# How a small helical binder meets a LytTR domain

What is the target? It is a LytTR family DNA-binding domain-containing protein from Runella sp.; domains of this family are best known from bacterial transcription regulators.

Target sequence: MIKKESANSDFIFVKEGYDWVRVSIEDLLYIESDGNYLTFKEKSRKILTRMTMTEALEMLPQKHFFRIHKSYLVNLKHIQKIEKHQVSVLGNELVPISANARDEFMEALRQTWNVK

What is the starting point? It is a 71-residue helical minibinder.

Starting binder sequence: QSILDELARALMRLVERGVPPPEVMRQGMRIAREAGLVTPDNEEEVYYEVFRRFKRALRRYERRRAAAAAQ

Here is the predicted structure of the unmutated complex.
């Protein structure tokens, strides 16, 4: 079972193939789901791991990550711009916003960014 | 569908030219609207279809660059 102690650390480990790969929480921009795999997108790289979104949420500091779309978990600290259907995150990356998540997403941002 | 194929090709050309992602999506949605694909009831669905095609184009472009860099 993957450990929960990492909730107080600056990093987590995920398995890519047969390797354990260190993922920096500060550098993690978003997680994309595709089938049985998640892509952890850091500022400079992508890490592909077999994991459910539920498992990822258990490993991450939950106050900083939000399920903004059925296939995306976003790091609220790296959002740069919010548009009708998408947010821009650091590094010229885009993440879609589902309409049914928008109100809760904006509320989570208020707590993080002091946005009204 | 030939309209969707034209959209995919247009998105690939924008990605190849290094157009920033927000502008790629703006142009993709403009093409979709001009082609009559967008209604008030389906805009979110069309947006995500354009977005998935953009991401597919971007992944294809990145693989081609990675293969070239491995020379």
């Amino acid at each position: 079972m993957i450990k929960k102690e990492s909730a107080n650390s600056d990093f987590i480990f995920v398995k890519e193939g047969y390797d354990w790969v260190r993922v920096s929480i500060e550098d993690l921009l978003y997680i994309e789901s595709d089938g049985n795999y998640l892509t952890f997108k850091e500022k400079s790289r992508k890490i592909l791991t077999r994991m459910t979104m539920t498992e990822a949420l258990e490993m991450l500091p939950q106050k900083h990550f939000f399920r903004i779309h059925k296939s995306y978990l976003v790091n609220l600290k790296h959002i740069q711009k919010i548009e009708k259907h998408q947010v821009s995150v650091l590094g010229n990356e885009l993440v879609p916003i589902s309409a049914n998540a928008r109100d809760e997403f904006m509320e989570a941002l208020r707590q993080t960014w002091n946005v009204k | 569908q030939s309209i969707l194929d034209e959209l995919a090709r247009a998105l690939m050309r924008l990605v190849e030219r290094g157009v920033p992602p927000p502008e790629v999506m703006r142009q993709g949605m403009r093409i979709a609207r001009e082609a009559g694909l967008v209604t008030p009831d389906n805009e979110e669905e069309v947006y995500y279809e354009v977005f998935r095609r953009f991401k597919r184009a971007l992944r294809r472009y990145e693989r081609r660059r990675a293969a070239a860099a491995a020379q």

Where does the binder sit? It lies mostly against strands of the target, with nearby loops and the helical residue Ala99 at one edge. The site has a greasy centre (Tyr72, Leu94, Pro96), a polar, partly positive side (Lys84, His85, Gln86) and a charged side (Glu32, Lys46).

How does the starting binder use it? From helix 2, Pro21 packs against the target's Asn92 and Leu94, and Pro22 against Leu94. Helix 3 does the rest. Glu43 forms a salt bridge with the target's Lys84 and packs on His85, while Glu44 lies on Ser98 and Ala99 and hydrogen-bonds to Ala99's backbone. Tyr47 meets His85 and Gln86, Tyr48 meets His69 and Pro96, and Phe51 fills the greasy centre. Lys55 hydrogen-bonds to Tyr30, and Glu62 pairs with Lys46.

How are mutants judged? Structures and effects alike are computed, not measured: each verdict comes from comparing how a prediction model scores the interfaces. A mutant predicted to be better becomes the new parent sequence; otherwise the parent stays.

## The middle of helix 3 and the greasy centre

Is the Y47N + F51I + R59H mutant worth synthesizing if the goal is tighter predicted binding? In the parent sequence, Tyr47 packs on the target's His85 and Gln86 and hydrogen-bonds to Gln86. Phe51 packs on Tyr72, Leu94 and Pro96, and Arg59 has no steady partner.

No, it is predicted to bind worse. Asn47 keeps the hydrogen bond but loses its packing on Gln86. Ile51 touches Gln86 and Pro96 but gives up Tyr72 and Leu94, and His59 only grazes Lys46. The likely reason is that smaller side chains cover less of the surface, though the three mutations can't be separated.

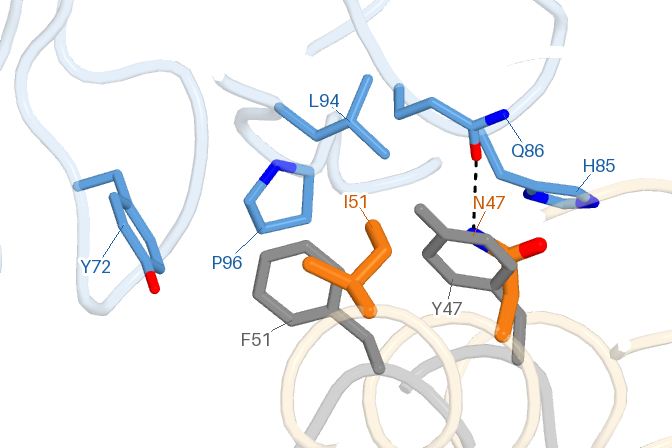
Close-up of F51I and Y47N, old side chains gray, new ones orange, and the target's Tyr72, His85, Gln86, Leu94 and Pro96 blue. Throughout, dashed lines are the polar contacts of just the one model drawn; some don't hold up in repeat predictions, and the text doesn't count them.

What does A57K do to the predicted affinity of the binder for the target? Ala57, on helix 3, has no steady contact with the target.

Affinity is predicted to increase, so Lys57 enters the parent sequence. Yet Lys57 has no steady target contact either. The changes appear in the proline turn: Pro20 now packs on the target's Asn92, and Pro22 packs on Ser88 and makes a backbone hydrogen bond to Gln86, while Pro21 lets go of Asn92 and Leu94. These contacts don't clearly explain the gain.

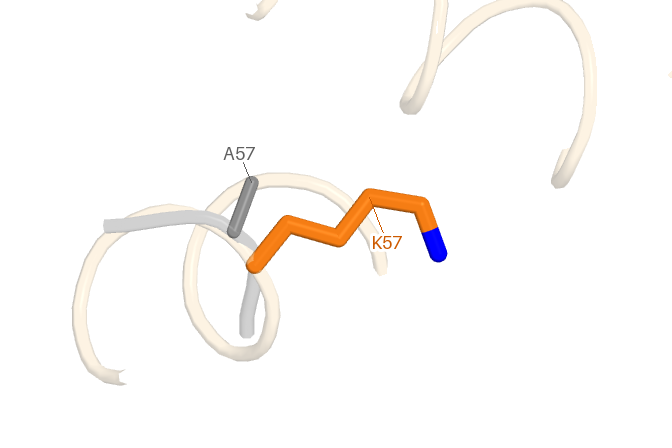
Close-up of A57K, with no target residue near enough to be drawn.

Does F51M tend to improve or spoil the predicted binding? This mutation stands alone, replacing the Phe51 that packs on the target's Tyr72, Leu94 and Pro96.

It tends to spoil it, by prediction. Met51 still reaches Leu94 and Pro96 and adds Val95, but Tyr72 is lost. Lys55 gains hydrogen bonds to Tyr72 and to the backbone of Leu94, while Pro20 and Pro22 lose their contacts with Asn92 and Ser88. Methionine is greasy but not aromatic, which may be why it replaces phenylalanine poorly here.

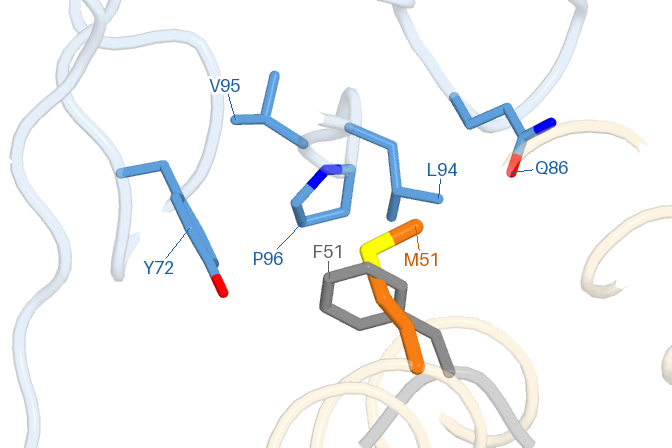
Close-up of F51M with the target's Tyr72, Gln86, Leu94, Val95 and Pro96.

Would R26E + Y48F + F51L be a mutant to make for tighter predicted binding? Arg26, on helix 2, packs on the target's Glu83 and forms a salt bridge with it, although the like-charged Lys81 is close. Tyr48 packs on His69 and Pro96, and Phe51 holds the greasy centre.

No, it is predicted to bind far worse. The model can't place this mutant reliably, so there are no new contacts to read. One plausible contributor is charge: Glu26 would set a negative group where the parent pairs a positive one with Glu83. The shares of the three mutations remain unknown.

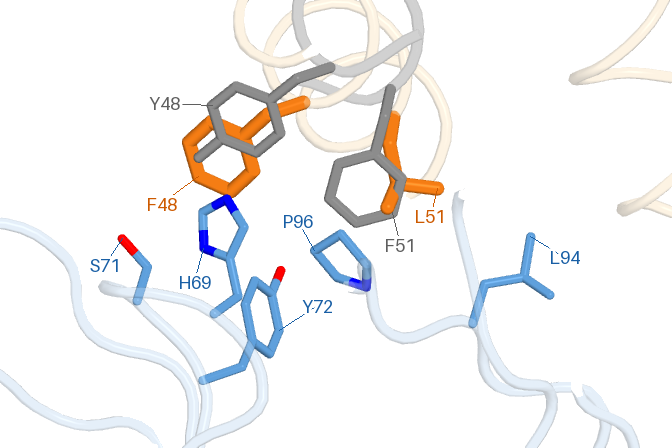
Close-up of Y48F and F51L with the target's His69, Ser71, Tyr72, Leu94 and Pro96.

## The proline turn and the upper face of helix 3

How does P20S + P22L + E62Q affect the predicted affinity? Pro20, in the loop before helix 2, packs on the target's Asn92. Pro22 packs on Ser88, Asn92 and Leu94, and its backbone hydrogen-bonds to Gln86. Glu62 has no steady contact in this parent sequence.

Affinity is expected to drop sharply. Ser20 touches nothing steadily, and neither does Gln62. Leu22 reaches Lys81, Glu83, Gln86 and Leu94, but the backbone hydrogen bond and the contacts with Ser88 and Asn92 are gone. A larger, more flexible leucine probably doesn't hold the turn as proline does, though P22L isn't tested alone.

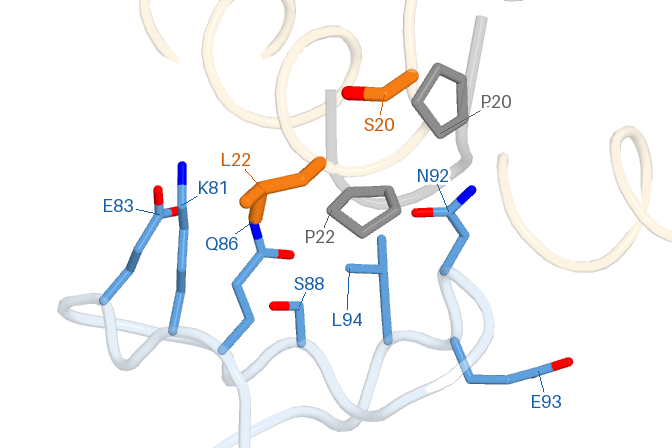
Close-up of P22L and P20S with the target's Lys81, Glu83, Gln86, Ser88, Asn92, Glu93 and Leu94.

Does P20N + Y48Q + R52F improve or spoil the predicted binding? Pro20 packs on the target's Asn92, Tyr48 packs on His69 and Pro96, and Arg52 has no steady contact.

It tends to improve it, the model predicts, and all three mutations join the parent sequence. Asn20 still packs on Asn92. Gln48 swaps packing for hydrogen bonds to His69 and to the backbone of Ile97, while Phe52 touches nothing steadily. Elsewhere, Pro21 regains Leu94 and Glu44 gains His85, but Lys55 loses its hydrogen bond to Tyr30. Gln48's polar side chain seems to suit this polar spot, but the credit is shared.

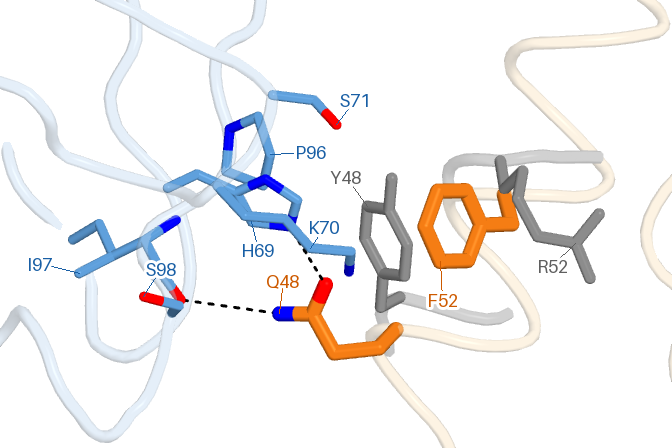
Close-up of Y48Q and R52F with the target's His69, Lys70, Ser71, Pro96, Ile97 and Ser98.

Is E43D + F51Y + K55N worth making? Glu43 bridges to the target's Lys84 and packs on His85. Phe51 packs on Tyr72, Leu94 and Pro96, and Lys55 lightly brushes Tyr30, Glu32 and Tyr72.

Probably not: binding is predicted to be far worse. No trustworthy placement emerges, so the new contacts are unknown. Tyr51 would bring a polar hydroxyl to a largely greasy spot, which may hurt, but any of the three mutations could be responsible.

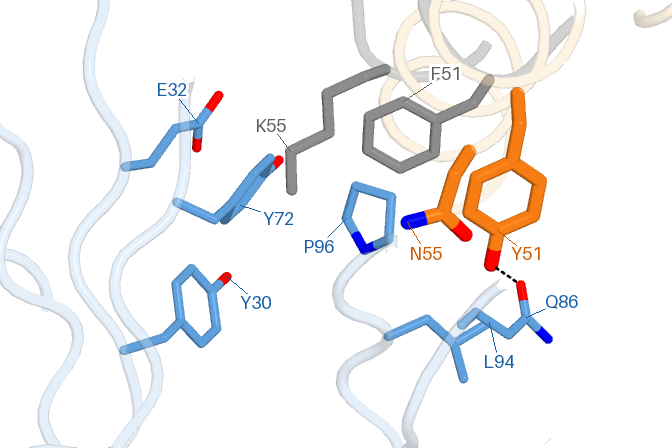
Close-up of F51Y and K55N with the target's Tyr30, Glu32, Tyr72, Gln86, Leu94 and Pro96.

What happens to the predicted affinity with Y47I + K55E + E62R? Tyr47 packs on the target's His85 and Gln86 and hydrogen-bonds to Gln86. Lys55 brushes Tyr30, Glu32 and Tyr72, and Glu62 forms a salt bridge with Lys46.

A large decrease is predicted, again without a dependable pose. Two of the mutations reverse charge, which would put Glu55 near Glu32 and Arg62 near Lys46. Like charges repel, so this is a reasonable suspect, but the mutations come as a set.

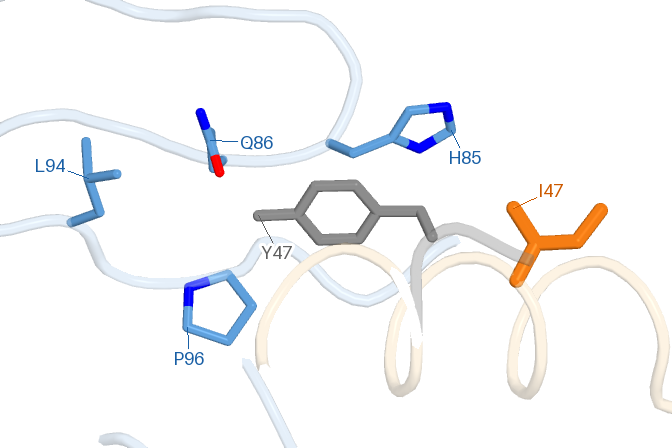
Close-up of Y47I with the target's His85, Gln86, Leu94 and Pro96.

## The aromatic anchor and the charged contacts

Does F51W, on its own, help or harm the predicted binding? Phe51 packs on the target's Tyr72, Leu94 and Pro96.

It tends to harm it, according to the prediction. Trp51 keeps Tyr72 and Pro96 and picks up His69, but loses Leu94, which Pro21 also releases. Tryptophan stays aromatic, so its extra bulk is the likelier problem.

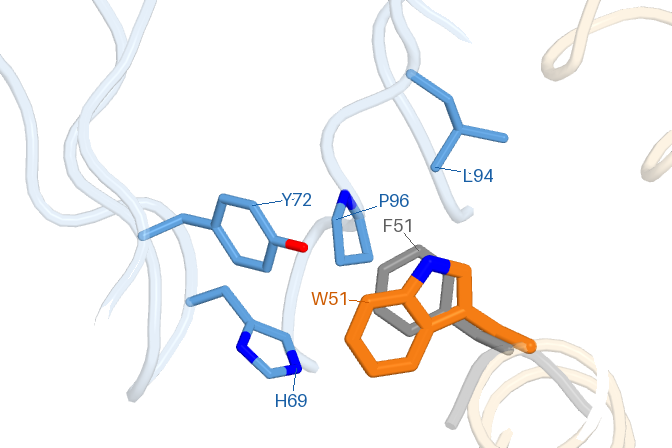
Close-up of F51W with the target's His69, Tyr72, Leu94 and Pro96.

Should M25Y + E43K + R59M be synthesized in the hope of a higher affinity than the parent's predicted one? Met25, on helix 2, packs on the target's Leu94. Glu43 bridges to Lys84 and packs on His85, and Arg59 forms a salt bridge with Glu32.

No, the mutant is predicted to bind far worse. The model doesn't settle on a confident arrangement. Lys43 would face the like-charged Lys84, and Met59 can't form a salt bridge with Glu32, so lost charge pairing is a fair inference. Nothing here isolates M25Y.

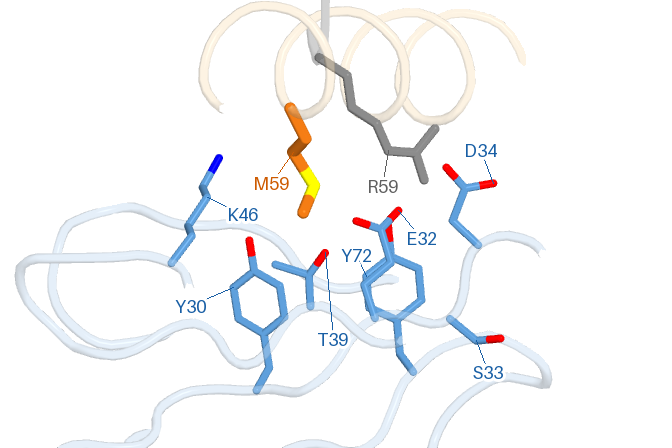
Close-up of R59M with the target's Tyr30, Glu32, Ser33, Asp34, Thr39, Lys46 and Tyr72.

What is the effect of N20P + E44S + K55R on the predicted affinity? Asn20 packs on the target's Asn92. Glu44 packs on His85 and Ala99 and hydrogen-bonds to His85 and to Ala99's backbone. Lys55 only brushes Tyr30, Glu32 and Tyr72.

Affinity is predicted to increase, and the parent sequence takes on all three mutations. Pro20 still packs on Asn92, while Ser44 merely grazes His85 and Ala99. Arg55 packs on Glu32, forms a salt bridge with it and hydrogen-bonds to Tyr72. Glu43 also gains a hydrogen bond to His85, though Arg59 now lies near the like-charged Lys46. The firmer pairing with Glu32 may outweigh what Glu44 gives up, but K55R isn't isolated.

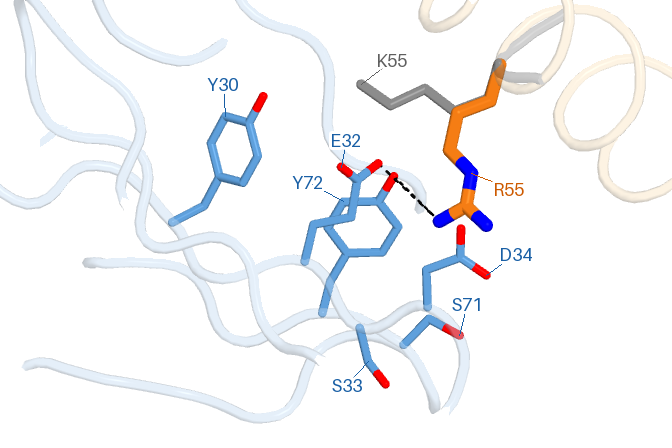
Close-up of K55R with the target's Tyr30, Glu32, Ser33, Asp34, Ser71 and Tyr72.

Does E43F + S44Q + R55K favour or disfavour binding, as predicted? Glu43 bridges to the target's Lys84 and both packs on and hydrogen-bonds to His85. Ser44 grazes His85 and Ala99. Arg55 has its salt bridge and packing with Glu32, plus the hydrogen bond to Tyr72.

It is predicted to disfavour it strongly. Phe43 keeps only the packing on His85. Gln44 hydrogen-bonds to His85 and packs on Ala99, while Lys55 falls back to light touches, and Gln48 loses its bond to His69. The loss of two salt bridges, to Lys84 and Glu32, is the likely cost.

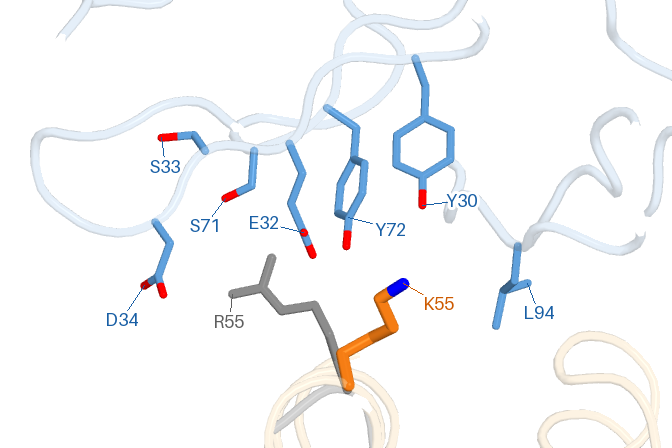
Close-up of R55K with the target's Tyr30, Glu32, Ser33, Asp34, Ser71, Tyr72 and Leu94.

## Both helices and their polar partners

Is P20L + R26I + E43H a mutant worth ordering for tighter predicted binding? Pro20 packs on the target's Asn92, Arg26 pairs with Glu83, and Glu43 pairs with Lys84 and contacts His85.

No, it is expected to bind far worse, and the binder settles in a different pose. Leu20 and Ile26 have no steady contact. His43 packs on His85 and makes a backbone hydrogen bond to it, but the salt bridge to Lys84 is gone. Losing charged partners for both Glu83 and Lys84 probably matters, though the combination hides each share.

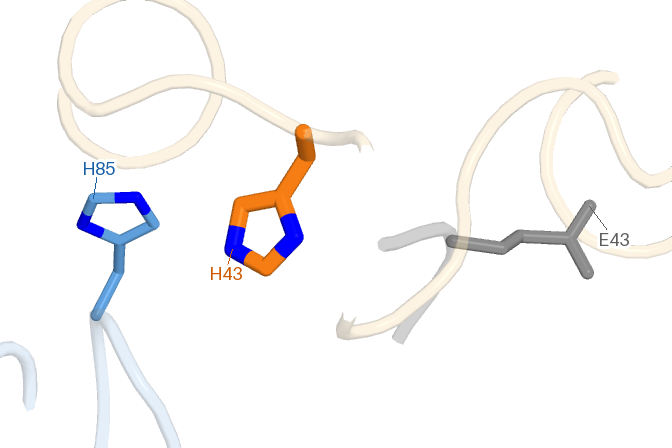
Close-up of E43H beside the target's His85, with the old binder laid onto the new pose.

How does F51I alone change the predicted affinity? Phe51 packs on the target's Tyr72, Leu94 and Pro96.

A large decrease is predicted. Ile51 keeps Leu94 and Pro96 but loses Tyr72. Arg55 gains a hydrogen bond to Leu94's backbone and stops packing on Glu32. Isoleucine is smaller and not aromatic, so it likely fills the centre less well.

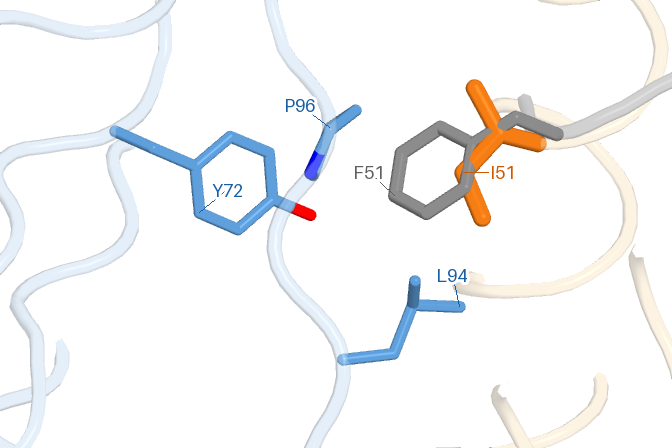
Close-up of F51I with the target's Tyr72, Leu94 and Pro96.

Does Q48E + F54Y + R59H tend to improve the predicted binding or spoil it? Gln48 hydrogen-bonds to the target's His69 and to Ile97's backbone. Phe54 grazes Leu94. Arg59 hydrogen-bonds to Tyr30 and bridges to Glu32, with Lys46 close by.

It tends to spoil it badly, by prediction. Glu48 keeps His69 but loses Ile97, and Tyr54 and His59 touch nothing steadily. The proline turn also loosens: Pro20 leaves Asn92, and Pro22 loses Ser88 and its backbone bond to Gln86. The missing salt bridge to Glu32 is one likely factor among several.

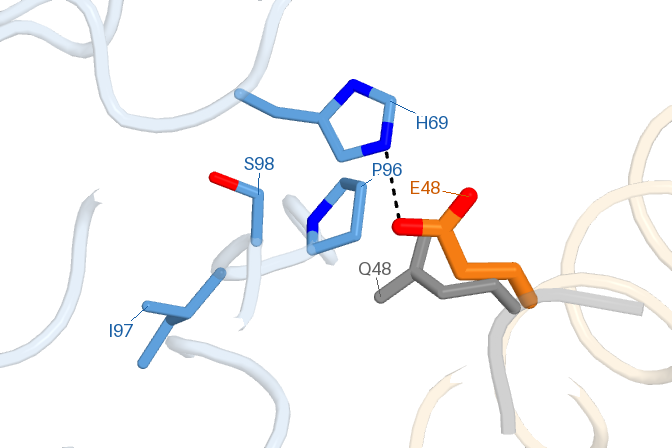
Close-up of Q48E with the target's His69, Pro96, Ile97 and Ser98.

Is F51W worth synthesizing in the present parent sequence, which now carries Gln48 and Arg55? Phe51 still packs on the target's Tyr72, Leu94 and Pro96.

Probably not, as binding is predicted to be worse. Trp51 keeps all three contacts, and the one listed loss is Arg55's packing on Glu32. That explains little by itself; excess bulk remains a plausible reason.

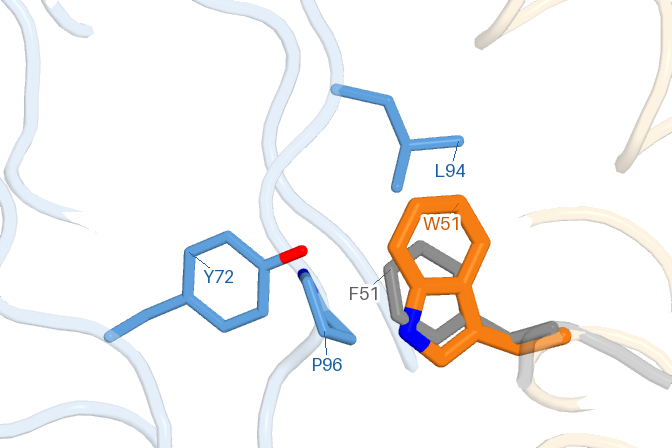
Close-up of F51W with the target's Tyr72, Leu94 and Pro96.

## The whole interface

Which design is the overall best? It is the parent sequence carrying E44S + Y48Q + R52F + K55R + A57K relative to the start, with Pro20 back in place. It is predicted to be far better than the starting binder, with a confident modelled interface.

Final binder sequence: QSILDELARALMRLVERGVPPPEVMRQGMRIAREAGLVTPDNESEVYQEVFFRFRRKLRRYERRRAAAAAQ

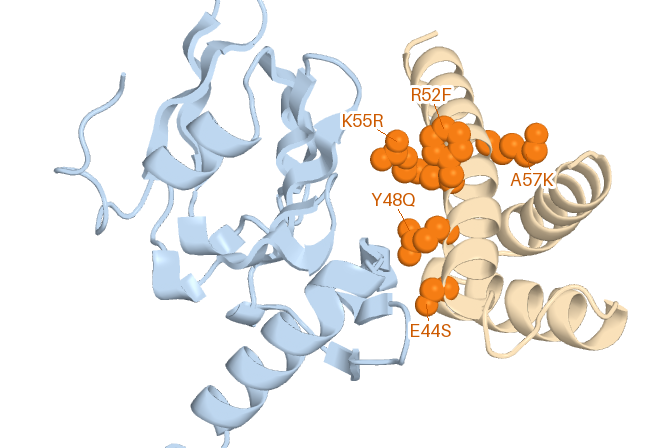
The whole final complex, target pale blue and binder pale orange, with the side chains that differ from the start shown as orange spheres.

What does this target want from a binder? The predictions favor phenylalanine at position 51, against the target's Tyr72, Leu94 and Pro96. This is the best-supported lesson: isoleucine, methionine and tryptophan each fare worse alone, and leucine and tyrosine appear only in losing combinations.

Around that anchor, they favor matched charges: Glu43 for Lys84, Arg26 for Glu83, Arg55 and Arg59 for Glu32, and Glu62 for Lys46. Mutants that remove or reverse these charges do poorly, but always in company, so the evidence is suggestive. Even E43D, which keeps the charge, occurs in a losing set.

Position 48 seems to suit a neutral polar side chain such as glutamine, and Tyr47 looks worth keeping beside His85 and Gln86. In the turn, Pro22 appears valuable, while position 20 accepts proline or asparagine; serine and leucine there occur only in losing sets. Lys57 is predicted to help without a visible contact, a reminder that contacts don't explain everything.

What is best avoided? The predictions advise against resizing the residue at 51, placing like charges opposite Glu83, Glu32, Lys84 or Lys46, and disturbing the proline turn. Whether any of these designs really binds remains unknown.